Engineer: The target is bacterial large ribosomal subunit protein uL24: MRIKKGDTVLVIAGKNKGTKGDVLVAFPKDGKVLVSGVNVVTKHVKKTAEAAGQKIQKELPIDVSNVMLLDGEGKVSRVKYSENEKGKKVRVFTTTQKEVVENFKKA

The starting binder is a nanobody, numbered sequentially along its chain: EVQLQASGGGFVQPGGSLRLSCAASGATSSLYAMGWFRQAPGKEREFVSAITSGRIEIHYYADSVKGRFTISRDNSKNTVYLQMNSLRAEDTATYYCAWGKYPYGRDDYDYWGQGTQVTVSS

How does it sit?

Analyst: Every structure and change in binding here is computed from a model of the interface, not measured. In CDR2, Arg55 and Ile56 lie against target Thr8 and hydrogen-bond through their backbones to target Asp22. In CDR3, Tyr102 rests on target Leu24 and Val25, while Tyr104 meets target Lys58 and Glu59. CDR1 contributes Tyr32, and the framework joins in, with Glu44 forming a salt bridge to target Lys47.

Engineer: What happens with glycine 54 to aspartate plus tyrosine 104 to proline in the binder?

Analyst: Gly54 grazes target Asp22 and Phe104, and Tyr104 lies on target Lys58 and Glu59, hydrogen-bonding to the latter. Predicted binding is much weaker, and the variant cannot be placed reliably. Proline removes the ring and hydroxyl, and aspartate might repel target Asp22, so either swap could be responsible.

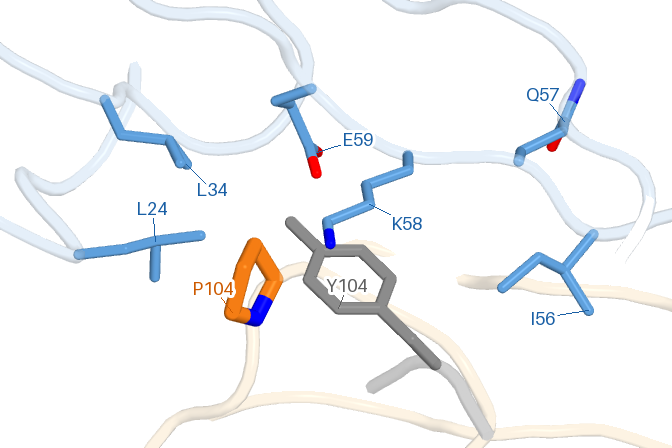
Tyrosine 104 to proline is laid onto the earlier pose, with the old side chain gray, the new one orange and target residues, including Lys58 and Glu59, blue. Dashes in these pictures mark polar contacts in a single prediction; the discussion ignores those that don't recur across predictions.

Engineer: And serine 29 to valine with arginine 55 to lysine?

Analyst: Ser29 brushes target Phe104 and Lys105. Arg55, besides meeting target Thr8 and Asp22, hydrogen-bonds to the target backbone at Leu70, Asp71 and Gly72. Predicted affinity decreases sharply, again without a dependable pose. Lysine keeps the charge but probably cannot reproduce arginine's spread of hydrogen bonds, though the valine may also contribute.

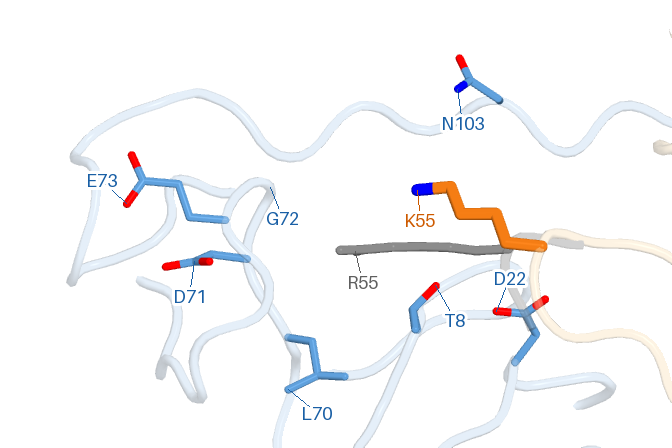
Arginine 55 to lysine is shown with target Thr8, Asp22 and Leu70 through Glu73.

Engineer: What about arginine 106 to isoleucine?

Analyst: Arg106, in CDR3, leans on target Glu50 and Ala51. The modelled interaction gets stronger, and this variant becomes the parent sequence, the basis for further swaps and comparisons. Ile106 keeps the Ala51 contact, while binder Glu44 picks up target Glu50. A compact hydrophobic side chain plausibly suits alanine's methyl group better than a long, flexible, charged one.

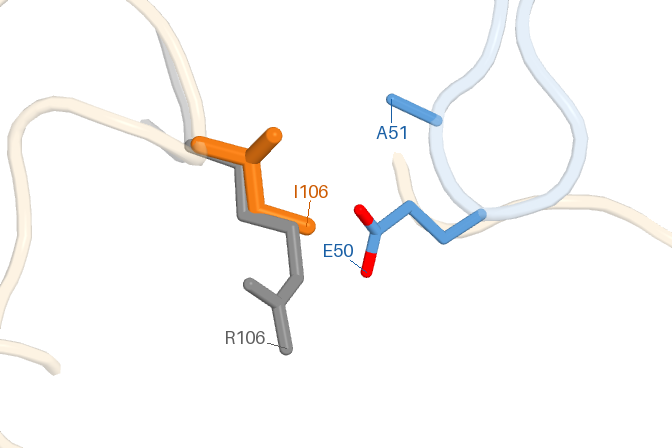
Arginine 106 to isoleucine appears beside target Glu50 and Ala51.

Engineer: How does isoleucine 58 to threonine fare with tyrosine 102 to phenylalanine?

Analyst: Ile58, in CDR2, touches target Ser36 and Gly37, and Tyr102 covers target Leu24 and Val25. Predicted binding is improved, so both swaps join the parent sequence. Thr58 adds a hydrogen bond to target Ser36, and Phe102 keeps both hydrophobic partners, though binder Tyr104 loses its packing against target Glu59. Each new side chain seems to match its surroundings in polarity, but their contributions cannot be separated.

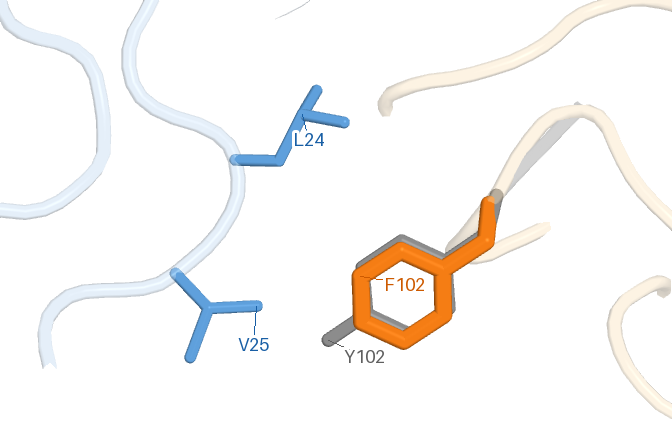
Tyrosine 102 to phenylalanine is shown against target Leu24 and Val25.

Engineer: What comes of serine 29 to methionine and tyrosine 104 to asparagine?

Analyst: Ser29 now rests against target Lys105, while Tyr104 lies along target Lys58 and hydrogen-bonds to Glu59. Predicted binding is greatly reduced. Met29 finds no lasting partner, and Asn104 only skims target Ile56, Gln57 and Lys58. Asparagine is probably too short to replace tyrosine, although the methionine could share the blame.

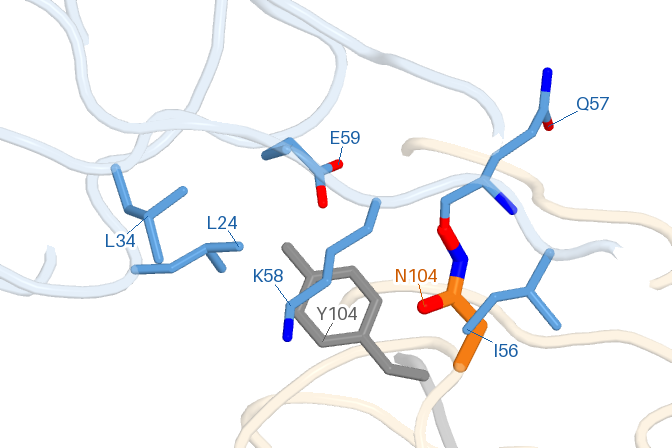
Tyrosine 104 to asparagine is drawn with target Ile56 through Glu59.

Engineer: And glycine 105 to tyrosine?

Analyst: Gly105, in CDR3, makes only glancing contact with target Ile56. Predicted binding is essentially unchanged, so the parent sequence keeps glycine. Tyr105 lies against target Val45, Ile56 and Lys58 and hydrogen-bonds to that lysine, but binder Arg45 loses a backbone hydrogen bond to target Glu50. The gains and the loss may cancel.

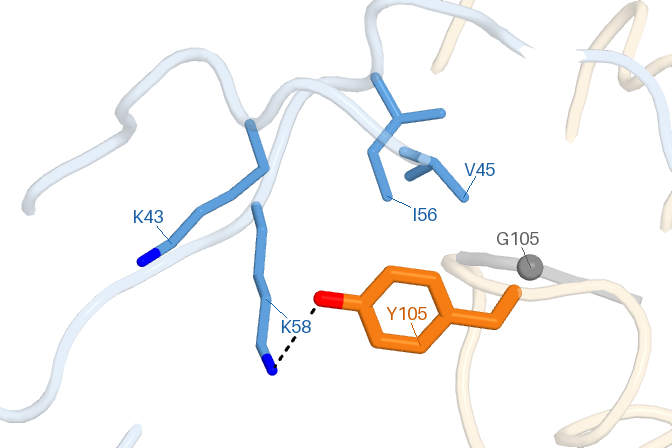
Glycine 105 to tyrosine appears among target Lys43, Val45, Ile56 and Lys58.

Engineer: What about serine 29 to aspartate with tyrosine 32 to proline, both in CDR1?

Analyst: Ser29 contacts target Lys105, and Tyr32 sits on target Leu24 and Phe104. Predicted affinity increases, and the parent sequence takes both swaps. Asp29 only brushes the target, and Pro32 retains the Phe104 contact. Elsewhere, binder Phe102 reaches target Leu34, and binder Tyr104 gains a hydrogen bond to the backbone of target Glu59. Proline may give CDR3 room to settle, and aspartate may suit the nearby target lysines, but neither effect is isolated.

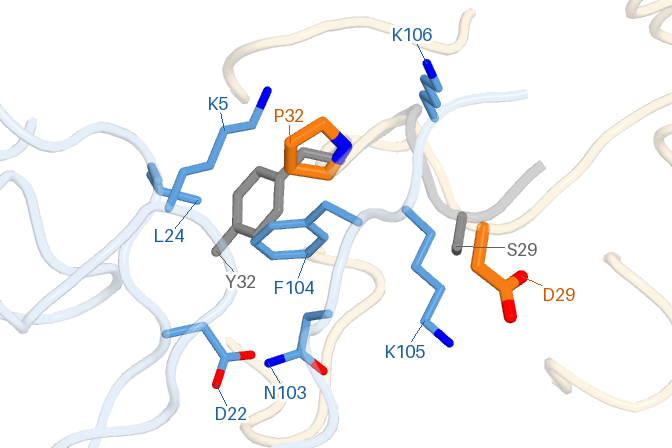
Serine 29 to aspartate and tyrosine 32 to proline are shown with target Leu24, Phe104 and Lys105.

Engineer: What does tyrosine 104 to isoleucine do?

Analyst: Tyr104 lies on target Lys58 and now hydrogen-bonds to both the side chain and backbone of target Glu59. The modelled interaction gets much weaker. Ile104 meets target Ile56 and Gln57 instead, and binder Phe102 loses target Leu34. This single swap suggests that hydrophobic bulk cannot stand in for a ring tipped with a hydroxyl.

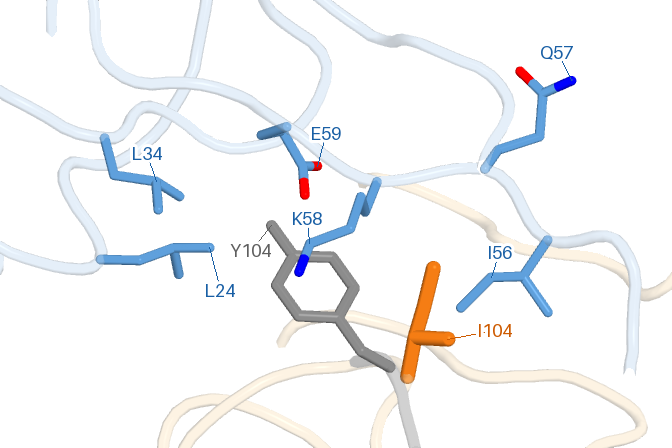
Tyrosine 104 to isoleucine is drawn near target Leu34 and Ile56 through Glu59.

Engineer: And the binder's isoleucine 56 to lysine?

Analyst: That isoleucine nestles among target Thr8, Lys20, Gly21 and Asp22, with its backbone bonded to Asp22. There is a large decrease in predicted affinity. Lys56 holds no stable contact with the target. The site probably needs a nonpolar side chain, and a positive charge may be unwelcome beside target Lys20.

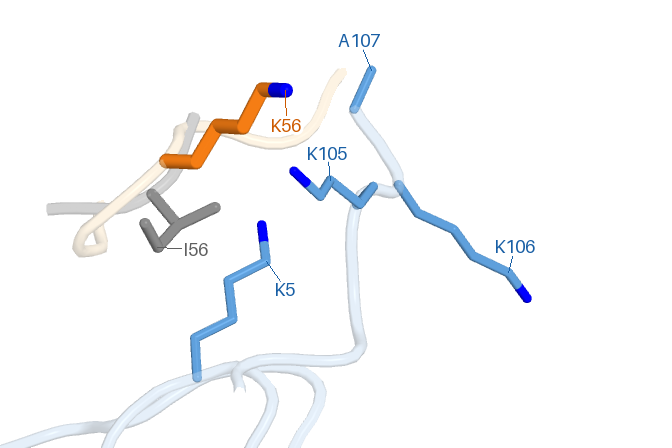
Isoleucine 56 to lysine is shown near target Lys5, Lys105 and Lys106, with the old binder laid onto the new pose.

Engineer: How about proline 32 to phenylalanine plus glycine 105 to asparagine?

Analyst: Pro32 rests on target Phe104, and Gly105 grazes target Ile56. Predicted binding is weaker. Phe32 has no consistent partner, Asn105 only skims target Val45 and Ile56, and binder Tyr104 loses its bond to the backbone of target Glu59. That bond arrives and leaves with Pro32, which hints at an indirect role for proline, though a second swap is present both times.

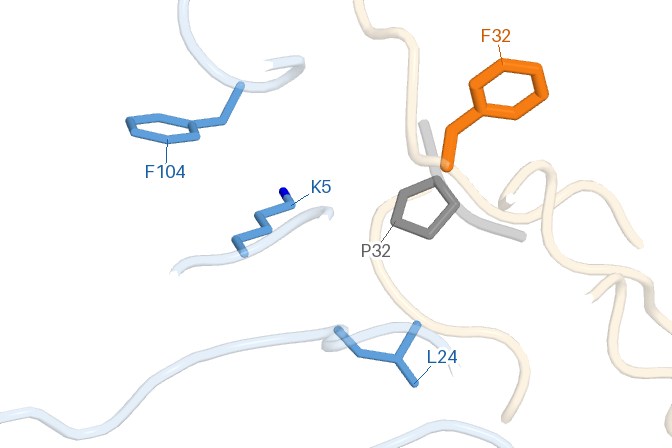
Proline 32 to phenylalanine appears with target Lys5, Leu24 and Phe104.

Engineer: What follows from arginine 55 to glycine and tyrosine 104 to arginine?

Analyst: Arg55 currently touches target Thr8 and hydrogen-bonds with target Asp22, Asp71 and Asn103, while Tyr104 holds target Lys58 and Glu59. Predicted binding is far weaker, and the nanobody sits differently. Arg104 forms a salt bridge with target Asp22 and a hydrogen bond to Thr8, while Gly55 ends up near target Gln57 through Glu59. Removing both side chains likely undermines the original pose, and the new bonds do not appear to compensate.

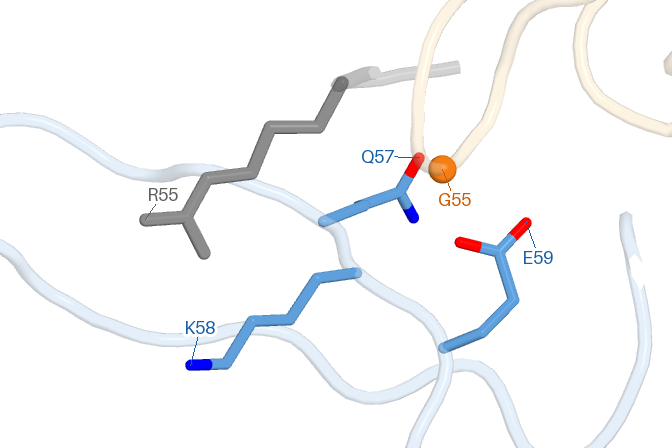
Arginine 55 to glycine is shown by target Gln57, Lys58 and Glu59, with the old binder laid onto the new pose.

Engineer: Suppose serine 30 to isoleucine accompanies tyrosine 104 to isoleucine?

Analyst: Ser30, in CDR1, lightly touches target Phe104 through Lys106, and Tyr104 engages target Lys58 and Glu59. Predicted affinity decreases steeply. Ile30 settles against target Phe104 and Lys106, but Ile104 again lacks the bonds to target Glu59, and binder Arg45 loses its bond to target Glu50. Extra CDR1 packing apparently cannot make up for the tyrosine.

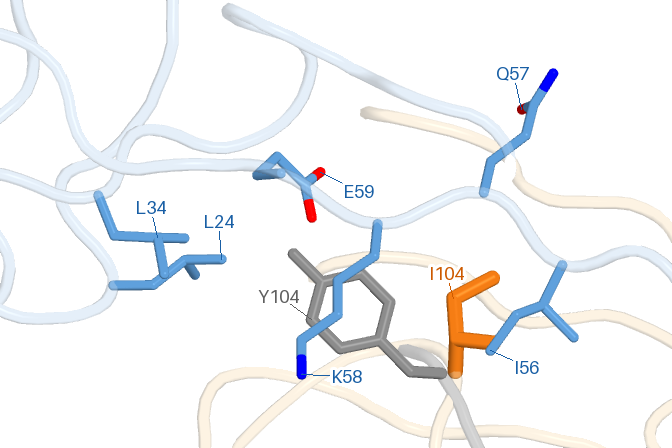
Tyrosine 104 to isoleucine is drawn with target Leu24, Leu34 and Ile56 through Glu59.

Engineer: What about leucine 31 to lysine with proline 103 to leucine?

Analyst: Leu31 has no regular target partner, and Pro103 just reaches target Leu24. The modelled interaction gets far weaker. Lys31 grazes target Phe104, Leu103 makes no lasting contact, and binder Tyr104 gains packing with target Ile56 and Gln57. These contacts do not explain the loss. One possibility is that Pro103 shapes CDR3 between its aromatic neighbours.

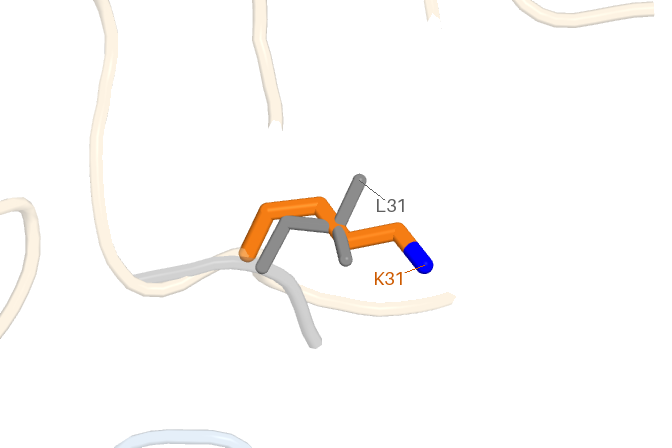
Leucine 31 to lysine is shown with no target residue close enough to draw.

Engineer: And aspartate 29 to phenylalanine?

Analyst: Asp29 sits at the fringe of target Phe104 and Lys105. Predicted binding stays about the same, and the parent sequence retains aspartate. Phe29 leans on target Lys106. Tolerance of such different chemistry suggests that a negative charge here is not essential.

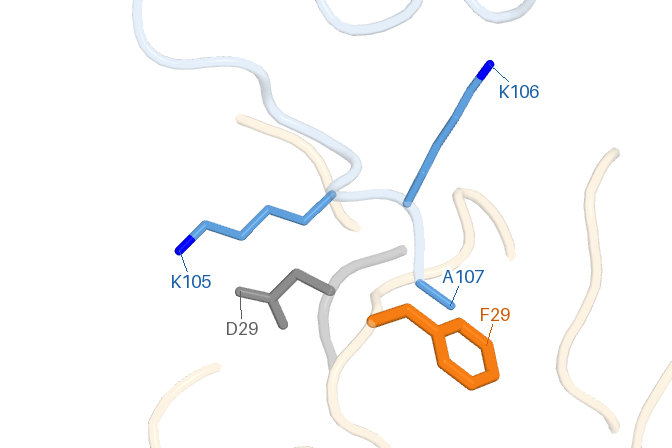
Aspartate 29 to phenylalanine appears by target Lys105, Lys106 and Ala107, with the old binder laid onto the new pose.

Engineer: How does serine 30 to tryptophan do with tyrosine 104 to glutamate?

Analyst: Ser30 brushes target Phe104 through Lys106, while Tyr104 lies on target Lys58 and bonds to Glu59. Predicted binding is reduced. Trp30 makes only faint contact. Glu104 lies along target Ile56 through Lys58 but brings its negative charge close to target Glu59. Repulsion in place of hydrogen bonding is a likely cost, though tryptophan's share is unknown.

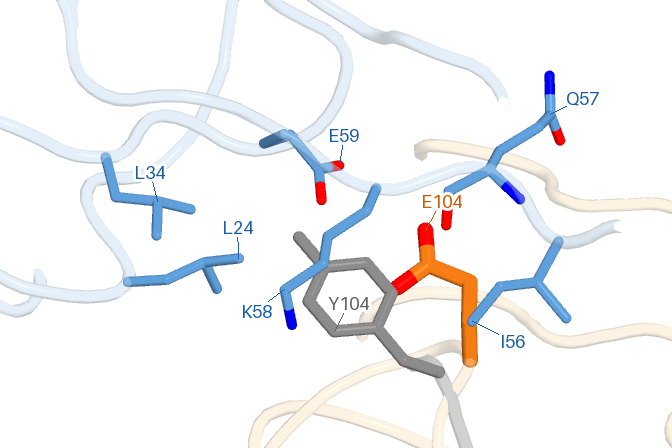
Tyrosine 104 to glutamate is shown beside target Ile56 through Glu59.

Engineer: What happens with proline 32 to arginine and glycine 54 to methionine?

Analyst: Pro32 contacts target Phe104, and Gly54 skims target Asp22, Asn103 and Phe104. The modelled interaction gets weaker. Met54 fits against target Gly6, Asp22 and Asn103 and adds a backbone hydrogen bond to Asp22, but Arg32 finds no stable partner and binder Phe102 loses target Leu24. Losing proline may again disturb CDR3, or position 54 may need glycine's flexibility.

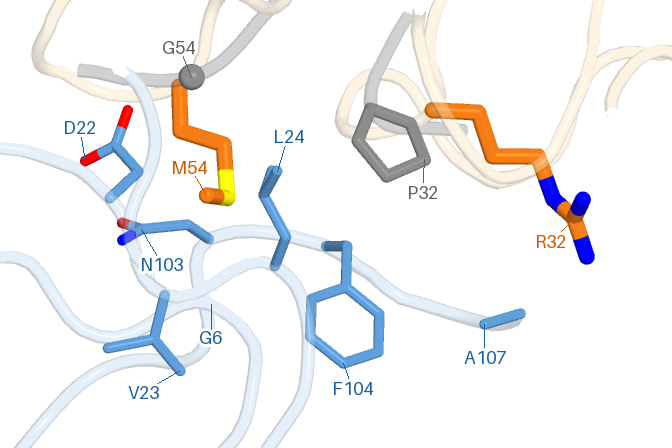
Glycine 54 to methionine and proline 32 to arginine are drawn with target Gly6, Asp22, Leu24, Asn103 and Phe104.

Engineer: And tyrosine 104 to valine?

Analyst: The tyrosine spans target Lys58 and Glu59, as before. With valine, predicted binding is much weaker. Val104 reaches only target Ile56, and binder Glu44 and Arg45 both lose hold of target Glu50. Like isoleucine, valine presumably lacks the length and hydroxyl needed to engage target Glu59.

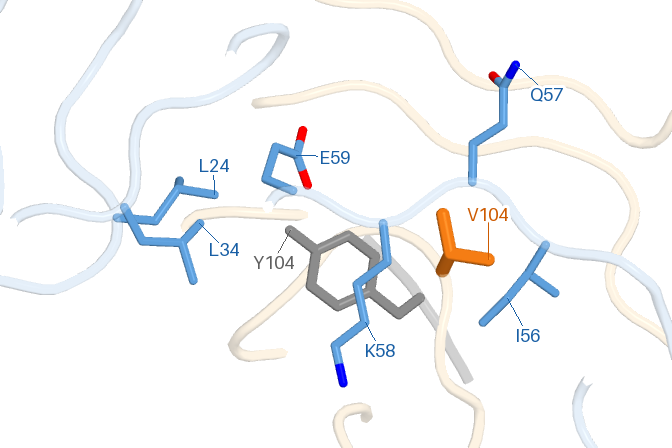
Tyrosine 104 to valine appears near target Ile56 through Glu59.

Engineer: What about aspartate 29 to alanine with serine 30 to lysine?

Analyst: Both old residues graze target Phe104 and Lys105, and Ser30 also skims target Lys106. Predicted affinity is about level, so neither swap is kept. Ala29 and Lys30 remain in loose contact with the target's tail, probably too peripheral to matter much.

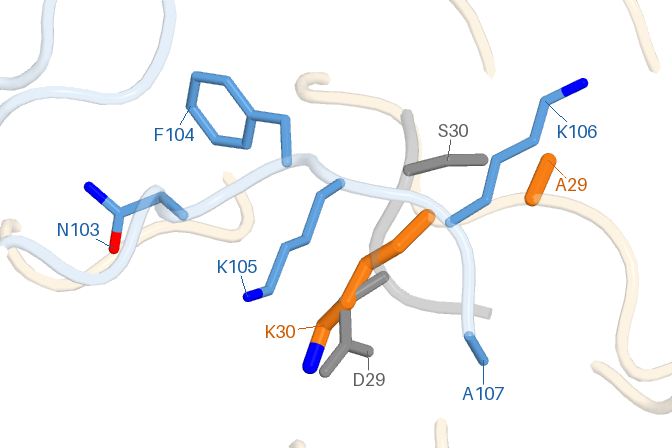
Serine 30 to lysine and aspartate 29 to alanine are shown with target Asn103 through Ala107.

Engineer: Which design comes out best overall?

Analyst: It is the current parent sequence: EVQLQASGGGFVQPGGSLRLSCAASGATDSLPAMGWFRQAPGKEREFVSAITSGRIETHYYADSVKGRFTISRDNSKNTVYLQMNSLRAEDTATYYCAWGKFPYGIDDYDYWGQGTQVTVSS

It carries serine 29 to aspartate, tyrosine 32 to proline, isoleucine 58 to threonine, tyrosine 102 to phenylalanine and arginine 106 to isoleucine. Its predicted binding is much stronger than the starting design's, and its interface is modelled with confidence.

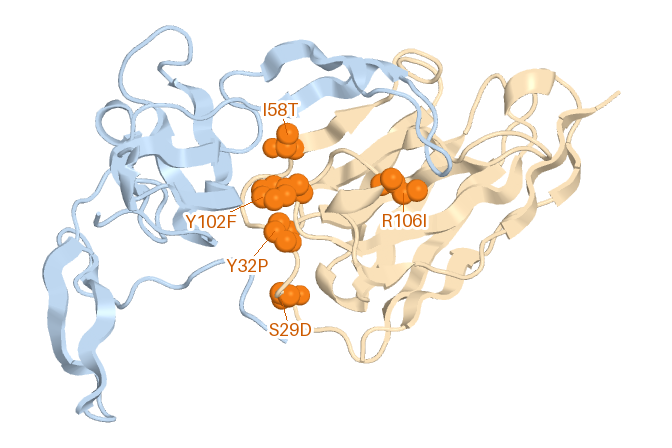
The whole final complex shows the target in pale blue and the binder in pale orange, with side chains that differ from the start as orange spheres.

Engineer: So what does this target want from a binder?

Analyst: The predictions most clearly favor tyrosine at binder position 104, lying on target Lys58 and hydrogen-bonding to Glu59, and a nonpolar residue such as isoleucine at binder position 56, against target Thr8 and Lys20 through Asp22. They also prefer isoleucine to arginine at 106, beside target Ala51.

Paired swaps give less direct support for binder Arg55 bonding to the target backbone, a small hydroxyl side chain at 58 for target Ser36, a nonpolar ring at 102 for target Leu24, Val25 and Leu34, and prolines at 32 and 103. Framework Glu44, Arg45, Phe47 and Tyr60 also carry contacts, though no variant replaces them, while binder positions 29 and 30 appear more forgiving.

The predictions argue against replacing binder Tyr104, putting lysine at 56 or giving up Arg55. Nor do they reward bulk for its own sake, since larger side chains at 29 and 105 gain contacts without improving predicted binding.